A proline, its ring offering a small nonpolar surface, sat beside a lysine in a helix near the start of the target, a DUF3168 domain-containing protein from Priestia. The binder was a nanobody, numbered here sequentially along its chain. No experiment stood behind the structures or binding effects; all were computational predictions.

Target: MSIYSVVMSTLKPLGIPTFPITKRGNHETYITFFLYDDTAAFIADDKEQKTAYYVQVDVWTKDALVFTELYEKVRQTLIGAGFGRGRPSPDLYEEDTQIYHKGLRFYYVLKQ

Starting nanobody: QVQLVESGGGLVQPGGSLRLSCAASGFTFSSYAMNWYRQVPGQGLEWVTSIDSGGNTLYADSVKGRFTVSRDNPKSTVSLQMNSLKPEDTGVYYCMAITFGGRLREHWGQGTQVTVSS

Backbone model:
């Protein structure tokens, strides 16, 4: 099970187009995600190898009315699936393109 | 007002098949993903499968290869074909959609009971 498949399956029920790294096509509302830091491999006391993945999930929408509800729903969905909250990312707001953008940072531990 | 209505549940023997249906109304069906969840006795709510507006599907590992989700946009229905049913598949099956456009809303049907028992 890859970190990519974990993110995709976790967010699938929301029905928001979701892309690793860059979007494909024209979308007024979409999600992108990428690994924002080096993975950290470690061995637990029971000799199980685990890897911490640091994932940034960005929510993009032209719909100002739903923007806050949307990224809060994304956050809650990932937390509910066992993602931990990472360090807060800077807020990014692109007035030139009139698209609202929120980056959310998480970590996820996978057993190898 | 949004309505989701499941049907097609029942009692079936292990190894049997059932086809569930969910009729949707009150929103632009073709624009949103549709989801199936189940409530298994003694366990929490479990995601089963999703089908997005373009028809792309994703399945929980526990049902992959046995269940097939499909949608009929002109009829505003989503269906779940369940084959090779096991006692562990017993539960109440719900369809669900999240709509967004000014407001984000979760919509749930009333559920349909599936019982797999000899």
């Amino acid at each position: 099970m890859s970190i990519y498949s974990v993110v995709m399956s976790t967010l699938k029920p929301l029905g928001i187009p979701t892309f690793p790294i860059t979007k494909r096509g024209n979308h007024e509302t979409y999600i992108t995600f990428f690994l924002y830091d080096d993975t950290a491999a470690f061995i637990a006391d029971d000799k199980e190898q685990k890897t911490a993945y640091y994932v940034q999930v960005d929510v993009w929408t032209k719909d100002a009315l739903v923007f806050t509800e949307l990224y809060e729903k994304v956050r809650q969905t990932l937390i509910g699936a066992g993602f931990g909250r990472g360090r807060p990312s800077p807020d990014l707001y692109e007035e030139d393109t009139q698209i609202y953008h929120k980056g959310l940072r998480f970590y996820y531990v996978l057993k190898q | 007002q949004v309505q989701l209505v499941e049907s097609g549940g029942g009692l079936v023997q292990p190894g049997g098949s059932l086809r569930l249906s969910c009729a949707a109304s009150g929103f632009t069906f073709s624009s949103y993903a549709m989801n199936w969840y189940r409530q298994v006795p003694g366990q929490g709510l479990e995601w089963v499968t999703s089908i997005d507006s373009g028809g792309n599907t994703l399945y929980a590992d526990s049902v992959k290869g046995r269940f097939t989700v499909s949608r009929d946009n002109p009829k505003s229905t989503v269906s779940l074909q369940m084959n090779s049913l096991k006692p562990e598949d017993t539960g109440v099956y719900y369809c669900m959609a999240i709509t967004f456009g000014g407001r984000l809303r979760e919509h749930w049907g009333q559920g349909t009971q599936v019982t797999v028992s000899s």

That proline, P13, lay against the binder's N35 and W47, while the neighbouring target K12 met the binder's S50, D52 and L58. CDR3 reached across to a second target helix bearing E69 and K73. Each mutant of the binder was compared with the incumbent, the best design so far, initially the starting nanobody.

With G102Y+E106W in CDR3, predicted affinity fell sharply. The backbone of G102 had hydrogen-bonded to target D63, and E106 had formed a salt bridge with target K73. Tryptophan could not supply that charge, but the mutant had no reliable pose, so its contacts were unknown.

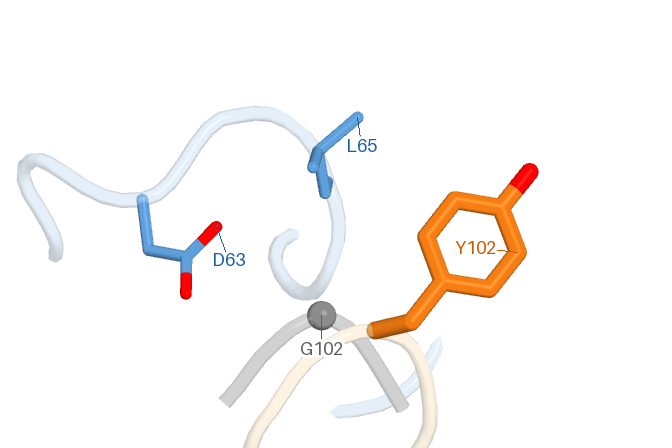
G102Y near target D63 and L65, overlaid on the earlier pose, with the old side chain gray, the new one orange and target residues blue. Only one of the repeated predictions is pictured each time, with dashes for its possible hydrogen bonds; the text goes by what most predictions agree on, which may be fewer bonds.

A33D+N35Q+L58P also produced a large fall in predicted affinity and left the pose uncertain. N35 in CDR1 had hydrogen-bonded to the backbone of target P13, and L58 in CDR2 had rested on target S9 and K12. A longer amide, a charge at nearby position 33 or a backbone-constraining proline could each have disturbed this patch.

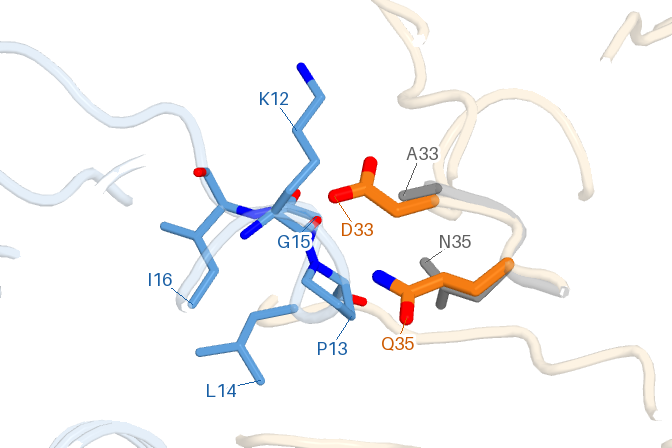
N35Q and A33D overlaid on the earlier pose, beside target K12 through I16.

S31D+L58F+G102R left predicted affinity about level. F58 touched target K12 but not S9, while D31 and R102 found no steady partner. The binder's F100 gained packing against target L14, V66 and L70, but D52 lost its salt bridge and L104 its contact with target L70. Gains and losses may have cancelled, and the incumbent stayed.

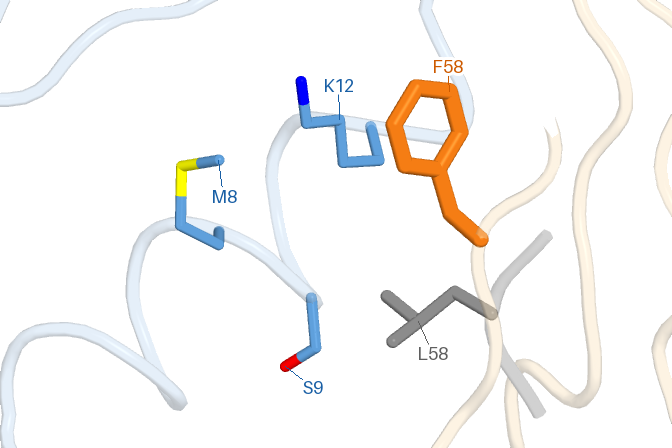
L58F beside target M8, S9 and K12.

For A33Q+G102Y, predicted affinity dropped steeply. A33 had only grazed target K12 and G15, perhaps leaving little room for glutamine, and tyrosine again replaced the glycine bonded to target D63. With no dependable pose, the causes could not be separated.

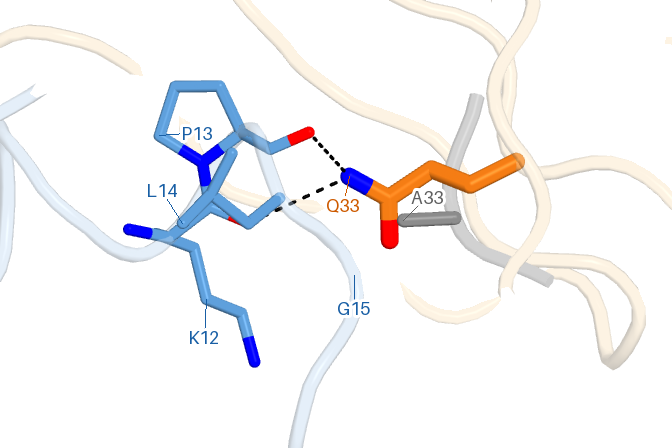
A33Q beside target K12, P13, L14 and G15.

N35W+G102R brought a large fall in predicted affinity, and no trustworthy pose. Since R102 had appeared in a neutral mutant, suspicion fell on tryptophan, which was far bulkier than the asparagine fitted against target P13.

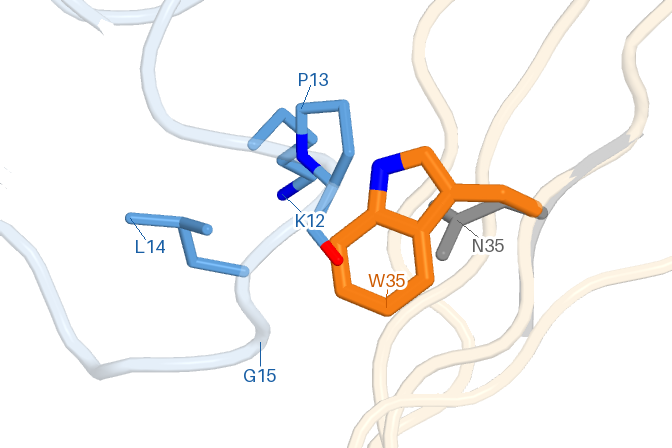
N35W overlaid on the earlier pose, near target K12 through G15.

Predicted affinity fell far with N35L+L104K. Leucine at 35 resembled asparagine in size but lacked its hydrogen-bonding amide. L104 had lain against target E69, L70 and K73, where lysine would have brought charge to a partly nonpolar patch. Both explanations were plausible, but the pose was unresolved.

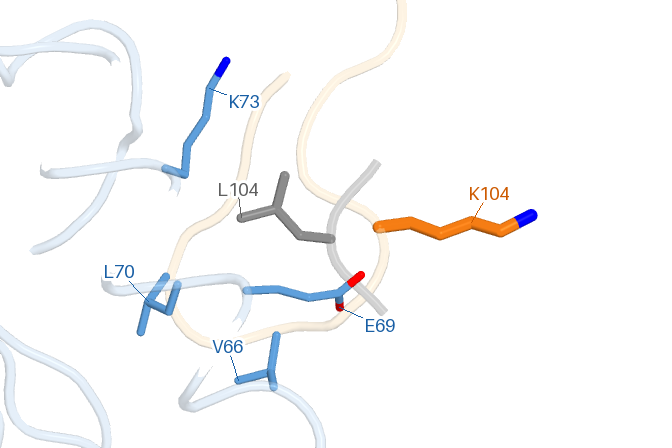
L104K overlaid on the earlier pose, near target V66, E69, L70 and K73.

S50Y+L58F+F100D sent predicted affinity sharply down, with no convincing placement. F100 had covered target I16 and T29, a surface poorly suited to aspartate, and tyrosine may have crowded target K12 where the small S50 had fitted. L58F, tolerated earlier, was the weaker suspect.

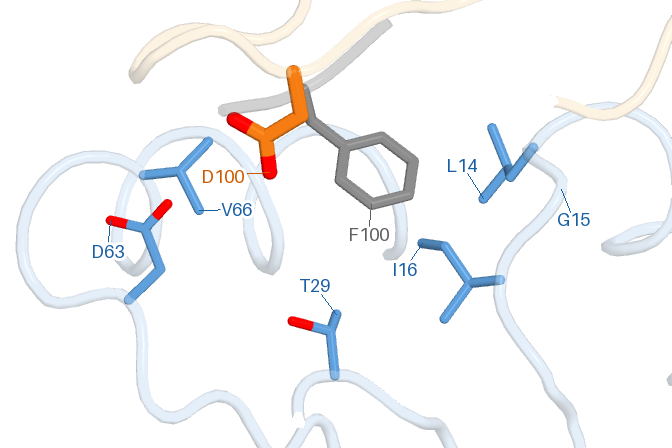
F100D overlaid on the earlier pose, near target L14, I16, T29 and V66.

Under N56D+L104M, predicted affinity again fell heavily and the pose became uncertain. N56 in CDR2 had merely brushed target K12, while methionine exchanged the branched shape of L104 for a flexible chain. The old contacts did not explain so large an effect from such mild mutations.

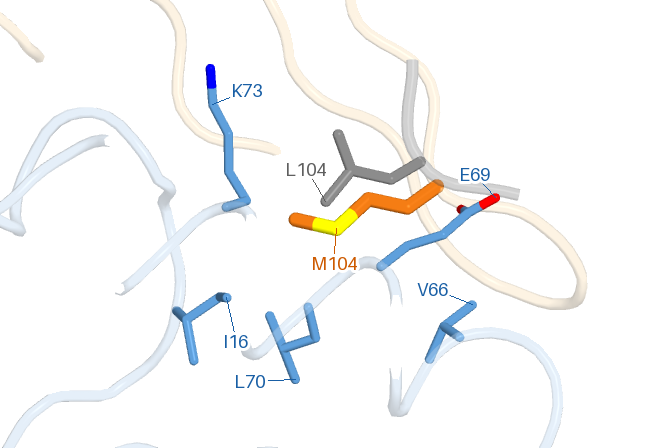
L104M among target I16, V66, E69, L70 and K73.

With N56D+R103H, predicted affinity rose, and this mutant became the incumbent. D56 still only brushed target K12, though its negative charge may have suited the lysine. H103 gave up arginine's salt bridge to target E69 and just grazed V66 and E69, so the contacts did not account for the gain. The bridge was evidently dispensable, and the presence of D56 here made L104M the likelier cause of the preceding fall.

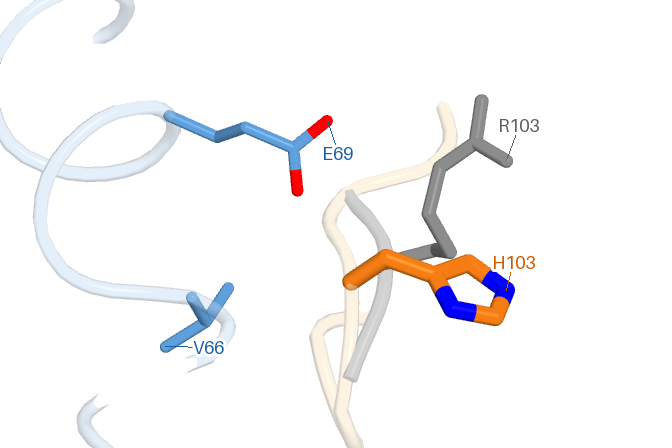
R103H beside target V66 and E69.

D52E+G102K+E106Y lowered predicted affinity greatly, leaving no reliable pose. Both acids had paired with target lysines, D52 with K12 and E106 with K73. Glutamate changed the reach of one and tyrosine removed the charge of the other, although K102 could also have contributed.

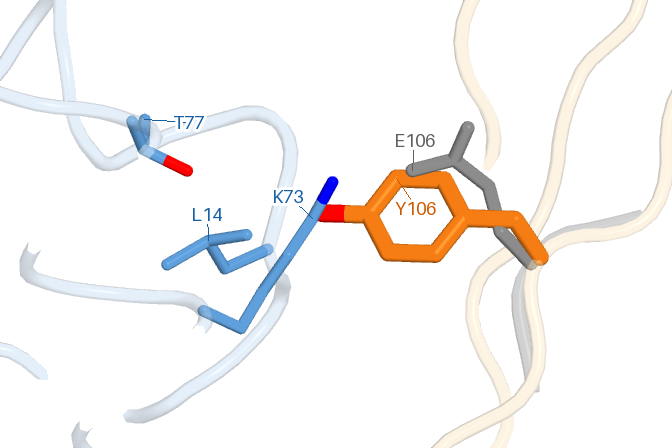
E106Y overlaid on the earlier pose, near target L14, K73 and T77.

Predicted affinity held roughly steady with M96S+G102R, which was not carried forward. Neither residue at 96 made lasting contact with the target. R102 lost glycine's backbone bond to target D63 and barely reached E69, suggesting that this bond mattered little and that position 102 could accept some bulk.

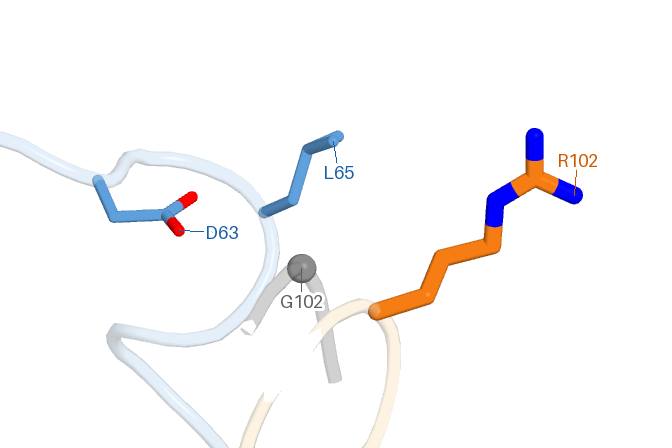
G102R near target D63 and L65.

T57I+G101Y+L104F raised predicted affinity and replaced the incumbent. I57 in CDR2 came lightly against target K12, while Y101 lost glycine's faint touch on target D63. F104 kept the packing on target E69 and K73, but not the L70 contact or the backbone bond to E69. These contacts offered no clear reason for the rise, and no single mutation could claim it.

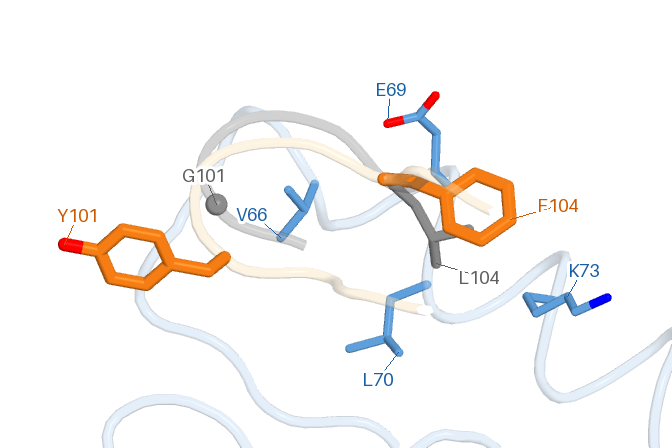
L104F and G101Y, with target V66, E69, L70 and K73.

After S31D+F104L, predicted affinity rose again, giving a new incumbent. Leucine restored the backbone hydrogen bond to target E69 while packing on E69 and K73, and the backbone of binder D56 gained a hydrogen bond to target K12. D31 in CDR1 remained out of steady contact. Leucine probably seated the loop better than phenylalanine, though a longer-range effect of D31 was not excluded.

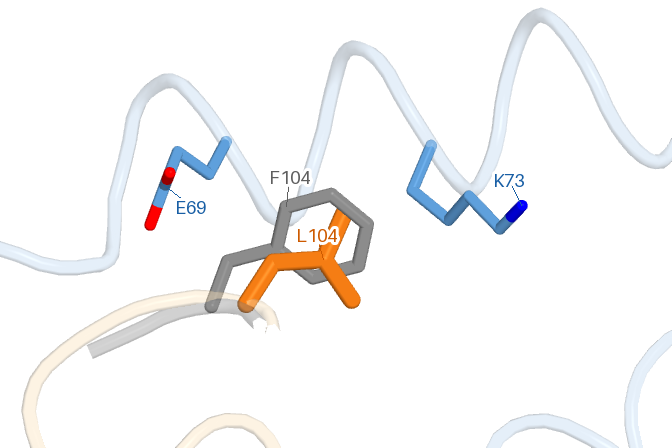
F104L against target E69 and K73.

A33I+N35Y+S50Y caused a steep fall in predicted affinity, with the pose left in doubt. All three enlarged small side chains facing target K12 through G15, and one removed the amide bonded to target P13. Crowding was a reasonable inference, consistent with the earlier mutants at these positions.

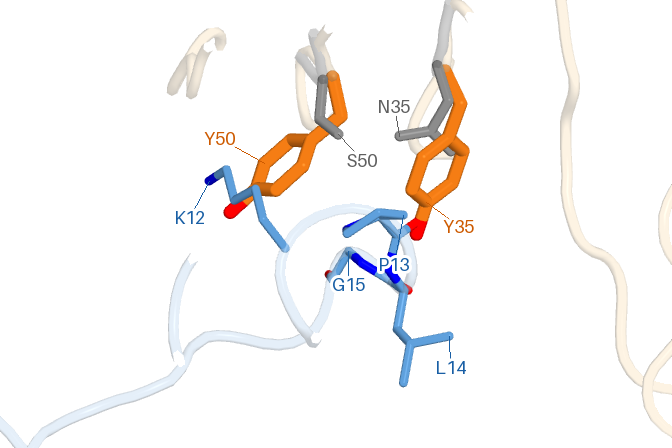
N35Y and S50Y overlaid on the earlier pose, near target K12 through G15.

Predicted affinity fell with I57T+E106D, although less drastically. T57 grazed target K12 as isoleucine had, and D106 kept the salt bridge to target K73, but binder D56 lost its backbone bond to K12. Isoleucine may have helped position CDR2, or the shorter acid may have shifted the binder; keeping the charge pair was not enough.

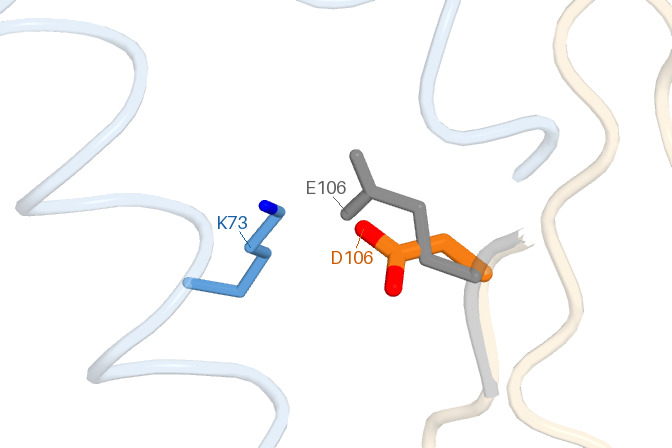
E106D beside target K73.

D52Y+L58R gave a large fall in predicted affinity and no dependable pose. Tyrosine removed the acid paired with target K12, and arginine put a positive charge where leucine had packed against that same lysine. Together they probably made CDR2 a poor electrostatic match.

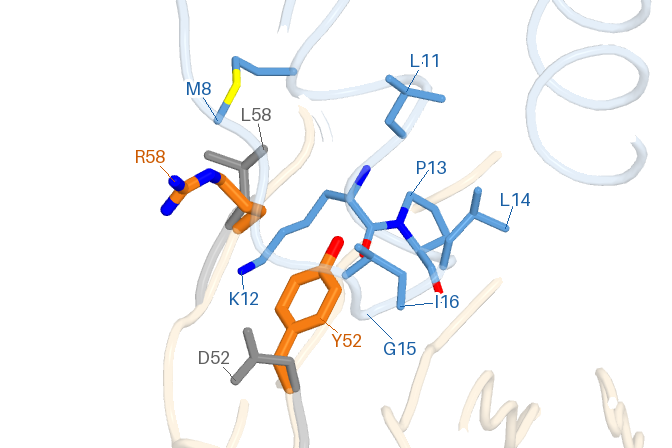
D52Y and L58R overlaid on the earlier pose, near target M8, K12 and P13.

With I98G+F100W in CDR3, predicted affinity fell sharply and the placement was uncertain. I98 had covered target L14, and F100 by then lay against target I16, V66, L70 and K73. Glycine removed one hydrophobic side chain, while tryptophan may have been too large to replace the other.

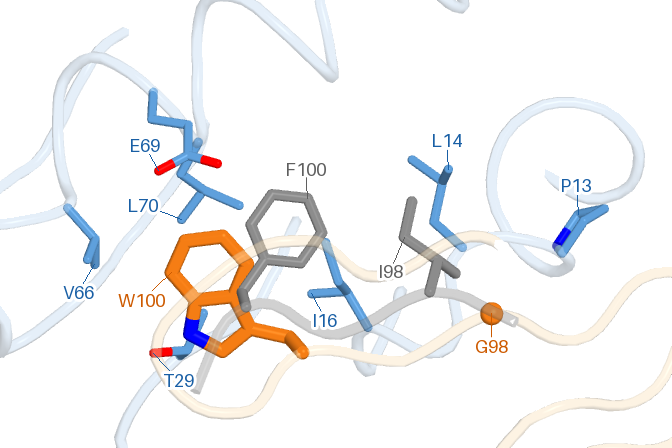
F100W and I98G near target L14, I16, V66 and L70.

The best design overall was therefore the incumbent reached with S31D+F104L, differing from the start by S31D+N56D+T57I+G101Y+R103H. Its predicted affinity was far higher than the starting nanobody's, and its interface was modelled with confidence.

Final nanobody: QVQLVESGGGLVQPGGSLRLSCAASGFTFSDYAMNWYRQVPGQGLEWVTSIDSGGDILYADSVKGRFTVSRDNPKSTVSLQMNSLKPEDTGVYYCMAITFYGHLREHWGQGTQVTVSS

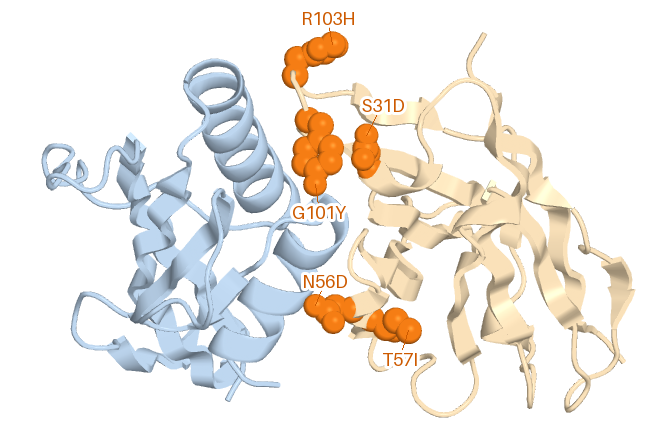
The final complex, with the target pale blue, the binder pale orange and side chains that differ from the start as orange spheres.

The predictions favored a close fit around target K12 and P13: asparagine at binder position 35 to bond with the proline backbone, W47 and L58 for packing, and small residues at 33 and 50. Target K12 was best served by aspartate at 52 and a backbone bond from D56, with I57 alongside. In CDR3, the predictions favored hydrophobic I98 and F100 over target L14, I16, V66 and L70, leucine at 104 against target E69 and K73, and glutamate at 106 to pair with K73.

Because mutations always came in groups, these preferences remained inferences. The changes to avoid, as modelled, were added bulk near target P13, positive charge facing target K12, loss of the acids at binder positions 52 and 106, and charge or markedly altered size among the hydrophobic CDR3 contacts.